Residue replacements in a minibinder against an alpha/beta fold hydrolase

The target is an alpha/beta fold hydrolase from Pseudomonadota, possibly one domain of the full protein. All structures and binding outcomes here come from computation, and none has been measured.

Target sequence: MSTFLYGAHVHANDIRQHYLRYGGHGPALILVPGITSPAITWGFVAERLGEKYDVYVLDVRGRGLSSSGPELAYDAETCAQDVNAFAAALNLGSYALLGHSMGARFALSAAALRP

Starting design: HNFFPAGVRPFRARVDEHGEITVTDIGGSPEEADPDPDIIIVVPRNIPLSEDEVRRIVRIVHEELRRQ

This is the structural model for those sequences.
Amino acid sequence: MSTFLYGAHVHANDIRQHYLRYGGHGPALILVPGITSPAITWGFVAERLGEKYDVYVLDVRGRGLSSSGPELAYDAETCAQDVNAFAAALNLGSYALLGHSMGARFALSAAALRP
Amino acid sequence: HNFFPAGVRPFRARVDEHGEITVTDIGGSPEEADPDPDIIIVVPRNIPLSEDEVRRIVRIVHEELRRQ
């Protein structure tokens, strides 16, 4: 497994979701930035946390390189569903979830909505 | 679902003006968390993360985001 930051896409919750990954040796950790912060602005966070965790930084819909546009829904529940669908699409069986600012709202809702 | 699923423990973290980090286990809290939280970390039970480890993660996030 490479130990450098890279970007990738996955189709989940009917959109194309972009994320950055820094694949450390350890539990998976999904980072959900606030609504004004594309995933790339978290690169150094991912690098530092990557020493202990397999880090994924999500671009929330409408942000960075994830799907956007006026036809999409942007309510908190839909954004939370993105997070859960992301983890499922990558077959992440166990992971910690961290959200900042508006991303914290999405992370909370994602946790509450998990099947 | 009033509370979080049994397999997870959510934590709210706040950083004050002096850089001090307060971590609160909010798994027993009713309702949605504070409408404007700084950081939420949700940890599955099979990943044993102590409050000290949560505090360390929060500090890294806070420090790096401030540098931008």
């Amino acid at each position: 497994m490479s130990t450098f930051l890279y970007g990738a896409h996955v189709h989940a919750n009917d959109i194309r979701q972009h994320y950055l990954r820094y694949g450390g040796h350890g539990p998976a950790l999904i980072l959900v930035p606030g609504i004004t912060s594309p995933a790339i602005t978290w690169g150094f966070v991912a690098e530092r946390l990557g020493e202990k965790y397999d880090v994924y930084v999500l671009d929330v819909r409408g942000r960075g390189l994830s799907s956007s546009g006026p036809e999409l829904a942007y309510d908190a529940e839909t954004c939370a569903q993105d997070v859960n669908a992301f983890a499922a699409a990558l077959n992440l069986g166990s992971y910690a979830l961290l959200g900042h600012s508006m991303g914290a709202r999405f992370a909370l809702s994602a946790a509450a909505l998990r099947p | 679902h009033n509370f979080f699923p049994a397999g997870v423990r959510p934590f709210r973290a706040r950083v004050d003006e002096h850089g001090e980090i307060t971590v609160t286990d909010i798994g027993g809290s009713p309702e949605e968390a504070d409408p404007d939280p700084d950081i939420i970390i949700v940890v599955p039970r099979n990943i044993p993360l102590s409050e000290d480890e949560v505090r360390r993660i929060v500090r890294i996030v806070h420090e790096e985001l401030r540098r931008q």

The 68-residue binder lays its third strand alongside the target's Leu97 to Gly99, pairing backbone to backbone. Its helix rests against the target's Trp42, Arg48, Leu49 and Tyr53, while its N-terminal loop covers the target's Leu108, Ala111 and Ala112. Each step modifies the template, meaning the best design so far, beginning with this one.

Step 1 combines E32Q and I57F. Binder Glu32 is a loop residue with no stable target contact, and Ile57, in the helix, lies against target Leu49 and Tyr53. With both engineered in, the target is predicted to find the binder a far looser partner. No reliable pose emerges, so new contacts cannot be read. The phenylalanine may crowd the helix interface, but its effect cannot be separated from that of Gln32.

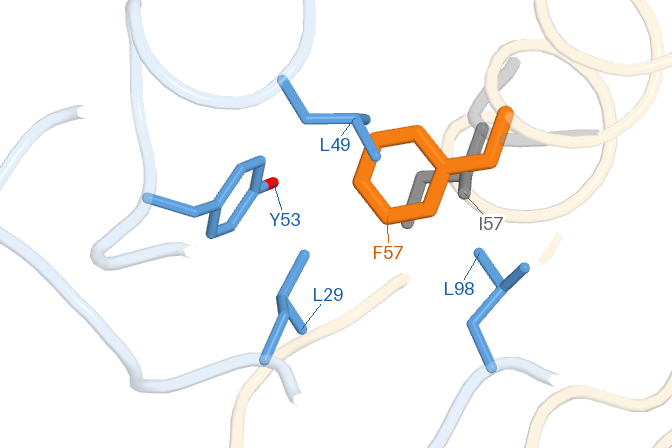
I57F near target Leu29, Leu49, Tyr53 and Leu98, with the old side chain gray, the new one orange and target residues blue. Only one of the repeated predictions is pictured each time, with dashes for its possible hydrogen bonds; a bond that most other predictions lack is treated as absent in the text.

Step 2 is F4N, in the loop where binder Phe4 covers target Leu108, Ala111 and Ala112. Set against the template, the variant is indistinguishable in predicted binding. The small, polar Asn4 makes no lasting contact, which suggests that the ring is dispensable while the remaining interface holds.

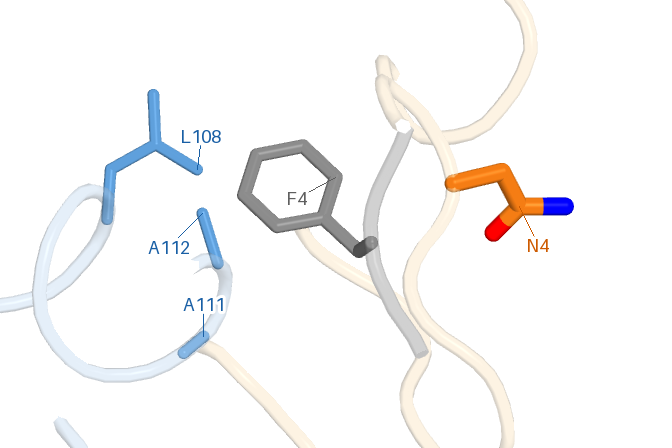
F4N beside target Leu108, Ala111 and Ala112.

Step 3 makes two helix replacements, V61M and L65I. Binder Val61 touches target Trp42 and Leu98, and Leu65 touches target Trp42 and His100. Given these, the variant is expected to roughly equal the template. Met61 retains only Leu98, while Ile65 keeps both partners. The backbone bond to target Ser101 also passes from binder Asp38 to Ile39. Both replaced positions remain hydrophobic, which probably explains the tolerance.

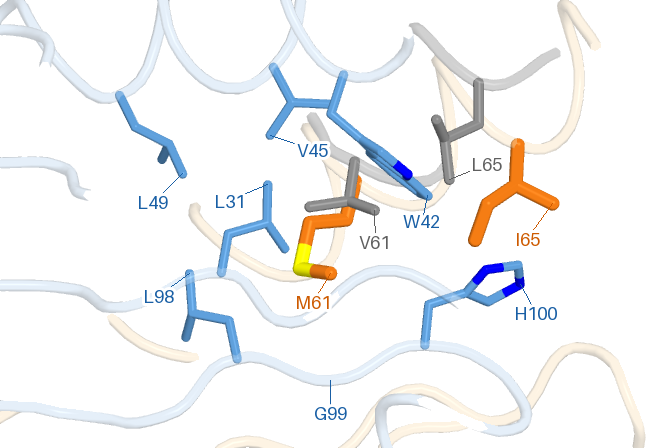
V61M and L65I near target Trp42, Leu98 and His100.

Step 4 pairs A33V with V42W. Binder Ala33, in a loop, grazes target Leu108. Val42, in the strand, bonds through its backbone to target Leu97 and touches Ala111. Should the binder carry both, its predicted affinity falls. Val33 now rests on Leu108, and Trp42 keeps its contacts while adding packing on Leu97 and a hydrogen bond to the backbone of target Ala107. These gains do not explain the decline. The bulky indole may strain the fit, though neither replacement is tested alone.

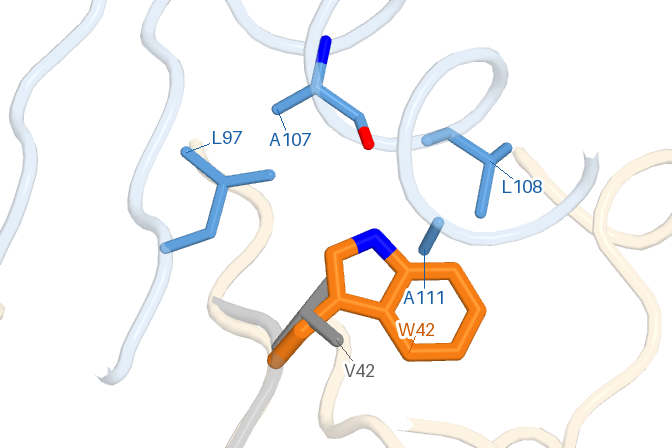
V42W among target Leu97, Ala107, Leu108 and Ala111.

Step 5 introduces I40N and L49N. Binder Ile40 pairs with the backbone of target Gly99 and touches Ala104 and Leu108, while Leu49, in a binder loop, leans on target Tyr53. With these built in, the target is expected to find an essentially unchanged partner. Asn40 keeps its contacts and adds a hydrogen bond to the Ala104 backbone. Asn49 lets go of Tyr53, but binder Glu53 engages that ring instead, so gains and losses may cancel.

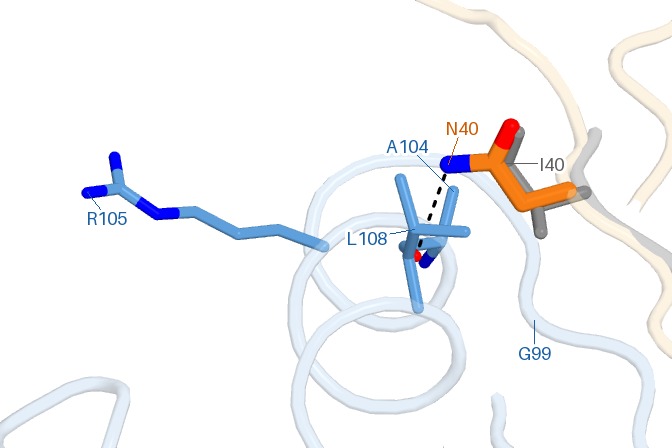
I40N near target Gly99, Ala104, Arg105 and Leu108.

Step 6 tries I40Q and V42L at the strand positions paired with target Gly99 and Leu97, whose side chains touch Ala104, Leu108 and Ala111. Compared with the template, modelled binding is about the same. Both backbone bonds survive. Gln40 gives up Leu108, and Leu42 moves from Ala111 to target Ala107 and Leu108. The strand seems to accept varied side chains of moderate size here.

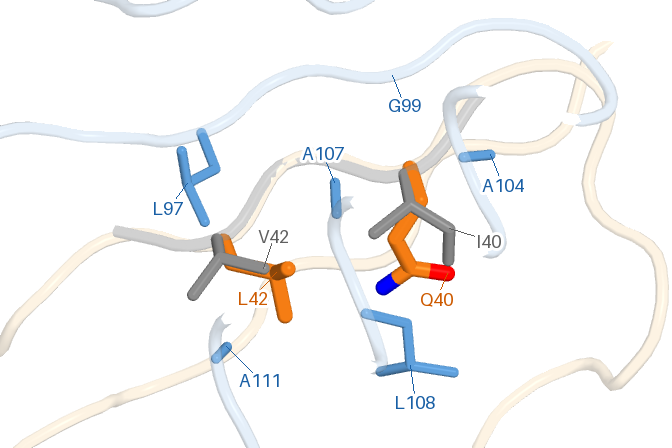
I40Q and V42L near target Leu97, Gly99, Ala104, Ala107, Leu108 and Ala111.

Step 7 brings D38H and V42I. Binder Asp38, in the loop before the strand, makes a backbone bond to target Ser101, and Val42 meets target Leu97 and Ala111. The variant is expected to match the template. His38 keeps the bond, which needs no particular side chain. Ile42 adds packing on Leu97 but otherwise behaves like valine, as might be expected of another beta-branched residue.

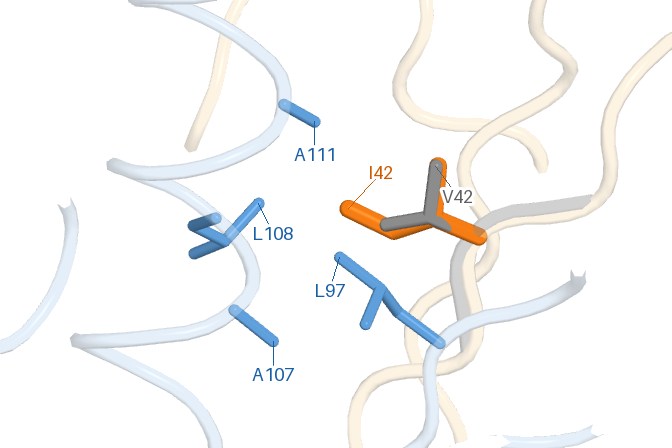
V42I beside target Leu97, Ala107, Leu108 and Ala111.

Step 8 is I39E. Binder Ile39 sits just before the strand, against target Leu98 and His100. Should the binder carry this replacement, its computed affinity rises, and the variant becomes the template. Glu39 takes over the backbone bond to target Ser101 from Asp38, while binder Ile40 leaves target Gly99 and Ala104 for Leu98. The strand appears to slide by one residue, perhaps because glutamate is poorly suited to the hydrophobic spot that isoleucine occupied. A similar shift brought no gain in step 3, so sliding may be only part of the explanation.

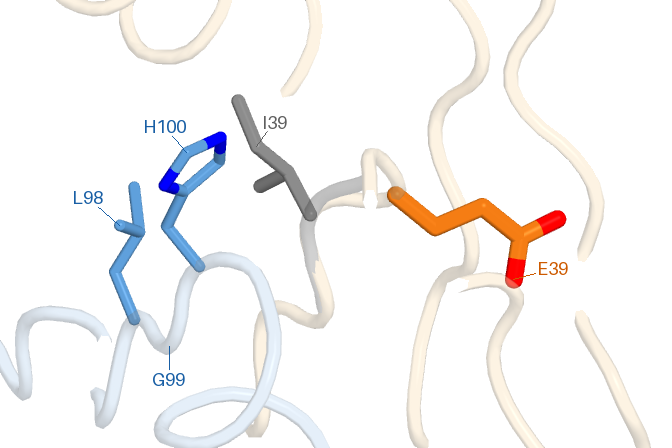
I39E near target Leu98, Gly99 and His100.

Step 9 combines two loop replacements, P35D and I47V. Binder Pro35 now lies on target Ala104 and Arg105, and Ile47 on target Pro27, Ser94, Tyr95 and Ala96. With both, the target is predicted to find the binder neither tighter nor looser. Asp35 finds no stable partner, and the shorter Val47 loses only Ser94. Binder Pro5 releases target Ala112 and Arg114, but new contacts elsewhere, such as binder Ile26 on target Leu108, may compensate.

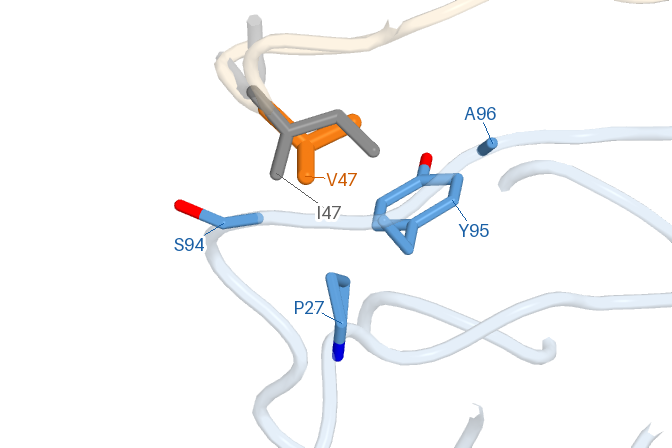
I47V beside target Pro27, Ser94, Tyr95 and Ala96.

Step 10 takes P35D alone, again removing the proline from target Ala104 and Arg105. Against the template, predicted binding shows no real difference. This time Asp35 forms a salt bridge with Arg105, which perhaps only repays the lost packing.

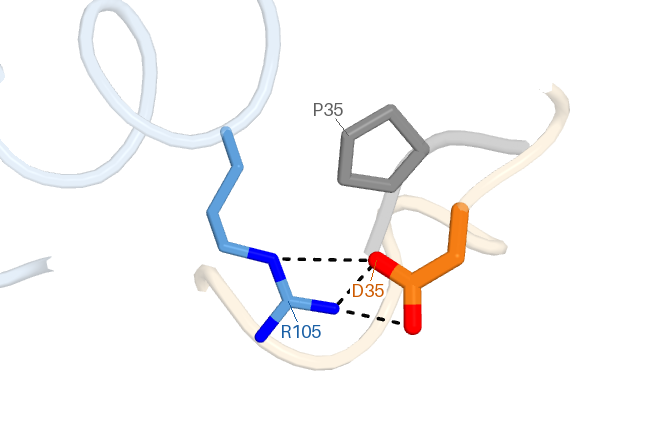
P35D near target Arg105, with the old binder laid onto the new pose.

Step 11 joins D34E to P35D. Binder Asp34 has no regular partner, while Pro35 touches target Ala104 and Arg105. Given this pair, the variant is expected to stay level with the template. Glu34 only brushes target Ser101, and Asp35 settles on target Met102. The aspartate's changing contacts suggest a loop with no strongly preferred position.

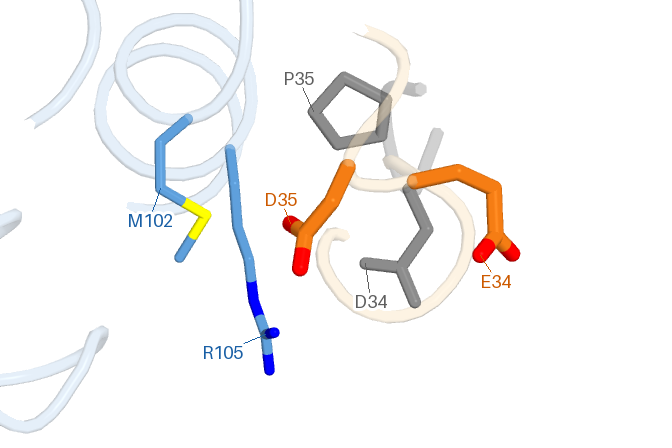
D34E and P35D near target Met102 and Arg105, with the old binder laid onto the new pose.

Step 12 is V42P. In the shifted strand, binder Val42 rests on target Leu98. Should proline take its place, predicted affinity drops steeply. Pro42 still touches Leu98, but neighboring binder Val43 moves from target Ala111 to Ala107, and Pro5 loses target Ala112 and Arg114. Proline lacks a backbone amide hydrogen and restricts the chain's geometry, so it probably distorts the pairing strand.

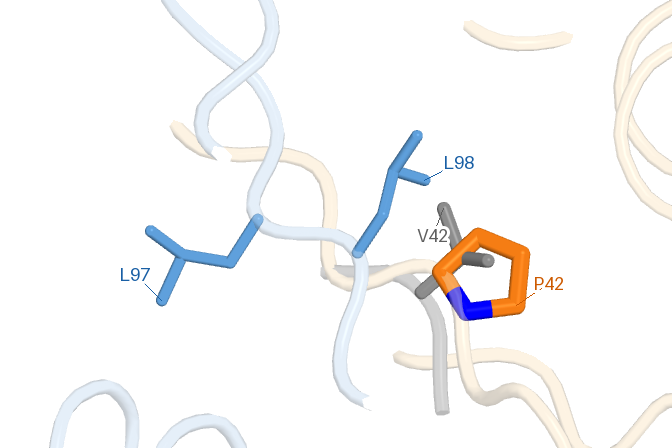
V42P beside target Leu97 and Leu98.

Step 13 pairs E32D with I47V. Binder Glu32 has no lasting target contact, and Ile47 touches target Pro27 and Ser94 through Ala96. If both are introduced, the target is expected to find an equivalent partner. Asp32 remains unengaged, and Val47 again sheds just Ser94. Valine appears to supply enough hydrophobic surface here.

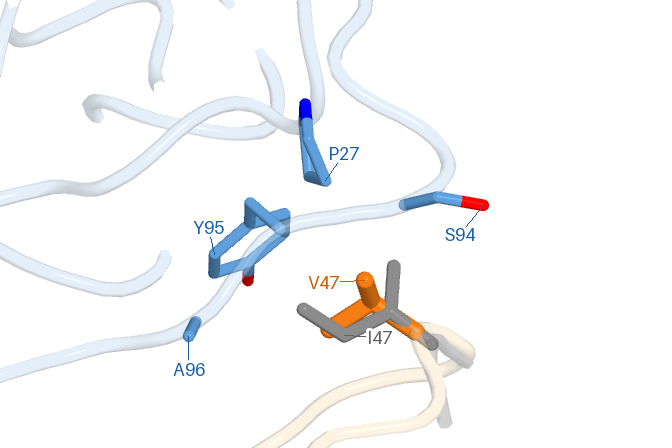
I47V near target Pro27, Ser94, Tyr95 and Ala96.

Step 14 introduces A13V and P44S. Binder Ala13, in the first strand, has no stable target contact, and Pro44, in the third, only skims target Tyr95 and Ala96. Set against the template, the variant is superior in predicted binding and replaces it. Val13 stays off the target, and Ser44 merely grazes Tyr95. Binder Val8 gains target Ala111, while Pro35 leaves target Ala104 and Arg105 and Pro10 leaves target Leu108. Contacts do little to explain the gain. Valine favors strands and serine restores a backbone amide hydrogen, so either could steady the binder's sheet.

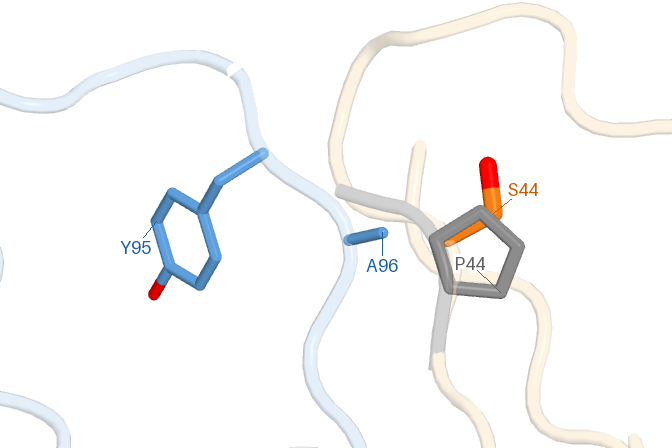
P44S beside target Tyr95 and Ala96.

Step 15 is E53D, in the helix, where binder Glu53 lightly touches target Tyr53. Given this replacement, the variant is expected to bind about as well as the template. Asp53 keeps the charge and the faint contact, so side-chain length seems to matter little.

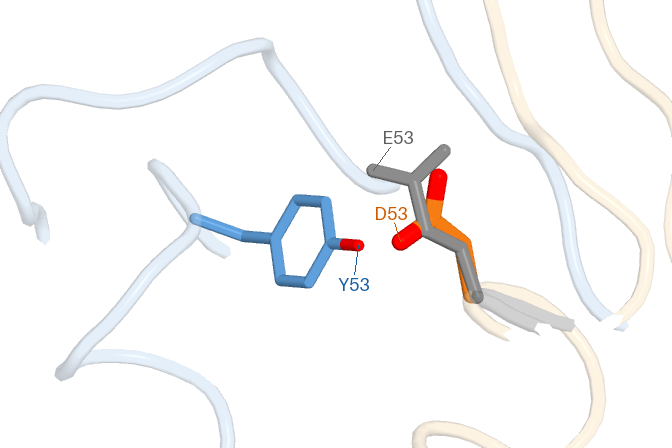
E53D beside target Tyr53.

Step 16 combines D36Y and I57F. Binder Asp36, in a loop, brushes target Ser101, and Ile57 lies against target Leu49 and Tyr53. Should the binder carry both, its modelled affinity declines. Tyr36 finds no partner, and Phe57 keeps Tyr53 but trades Leu49 for target Leu29. Together with step 1, this suggests that the ring fits less well than isoleucine, although I57F is never isolated.

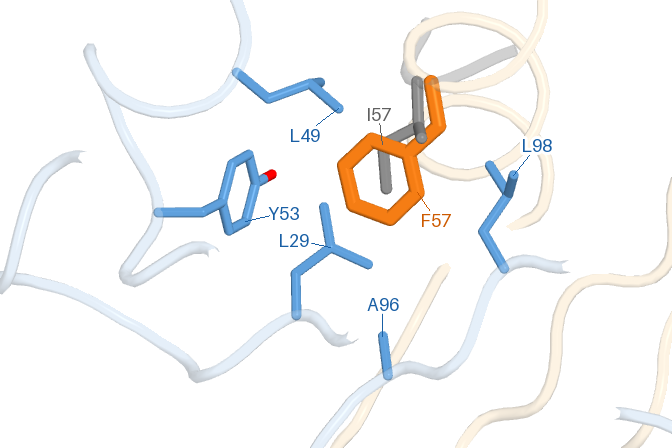
I57F among target Leu29, Leu49, Tyr53, Ala96 and Leu98.

Step 17 makes F4L and P5N. Binder Phe4 covers target Leu108, Ala111 and Ala112, and Pro5 touches target Ala112 and Arg114. With these engineered in, the target is predicted to find a looser partner. Neither new residue holds a contact, and binder Arg45 comes near the like-charged target Arg114. Earlier templates tolerated losing the contacts of Phe4 or Pro5 separately, so the cost may come from releasing both, or from the charge repulsion.

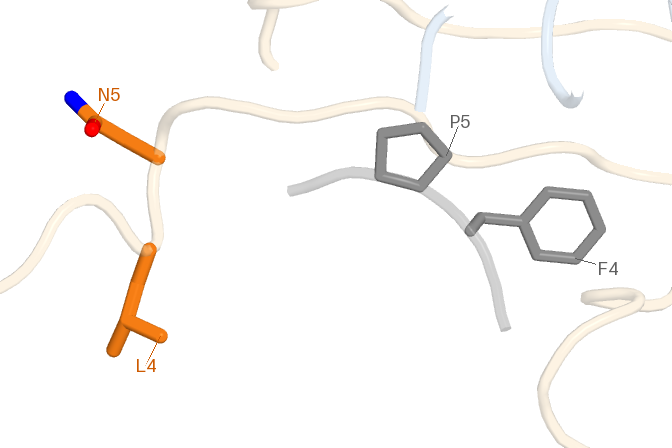
F4L and P5N, with the old binder laid onto the new pose and no target residue close enough to draw.

Step 18 pairs E31R with P35D in one loop. Binder Glu31 grazes target Leu108, and Pro35 by now has no stable contact. Compared with the template, predicted binding is stronger, and both replacements are kept. Arg31 still only grazes Leu108, while Asp35 forms a salt bridge with target Arg105. That bridge brought no gain in step 10, but here the proline has no packing to lose. Arg31 might also help by offsetting the loop's negative charge, so neither can take sole credit.

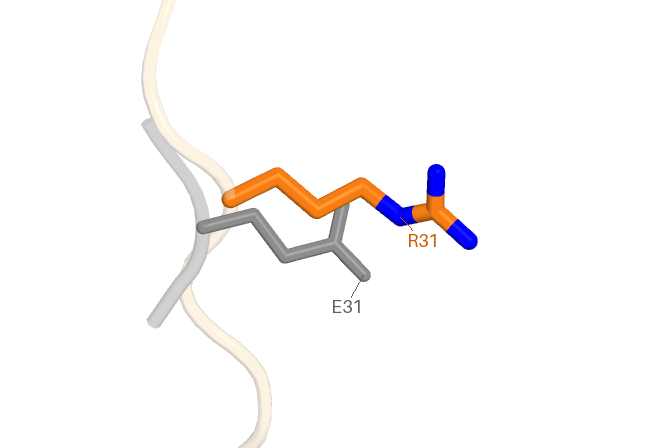
E31R, with no target residue close enough to draw.

This variant is the best overall. It carries A13V, E31R, P35D, I39E and P44S, has a confidently modelled interface, and is predicted to bind far better than the starting design.

Final design: HNFFPAGVRPFRVRVDEHGEITVTDIGGSPREADDDPDEIIVVSRNIPLSEDEVRRIVRIVHEELRRQ

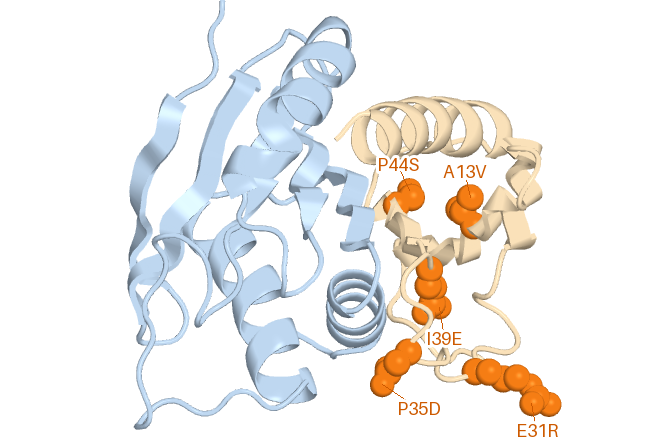
The final complex, with the target pale blue, the binder pale orange and side chains that differ from the start as orange spheres.

Against this target, the predictions favor a regular strand, with binder Glu39, Ile41, Val43 and Arg45 paired by backbone to target Ser101, Gly99, Leu97 and Tyr95. Medium-sized hydrophobic side chains fill both faces: binder Ile40 and Val42 meet target Leu98, while Ile41 and Val43 reach target Ala104, Leu108 and Ala111. Glutamate is preferred to isoleucine at binder position 39, and either isoleucine or valine serves at 47.

In the binder's helix, the favored design keeps aliphatic residues at 57, 60, 61 and 65 against target Trp42, Leu49, Tyr53 and Leu98. Acidic binder residues answer the target's arginines, Glu63 and Glu64 at Arg48 and Asp35 at Arg105, although that last bridge is not shown to help alone. The predictions argue most clearly against proline at binder position 42. More tentatively, they discourage large aromatics at 42 and 57, and replacing Phe4 and Pro5 together.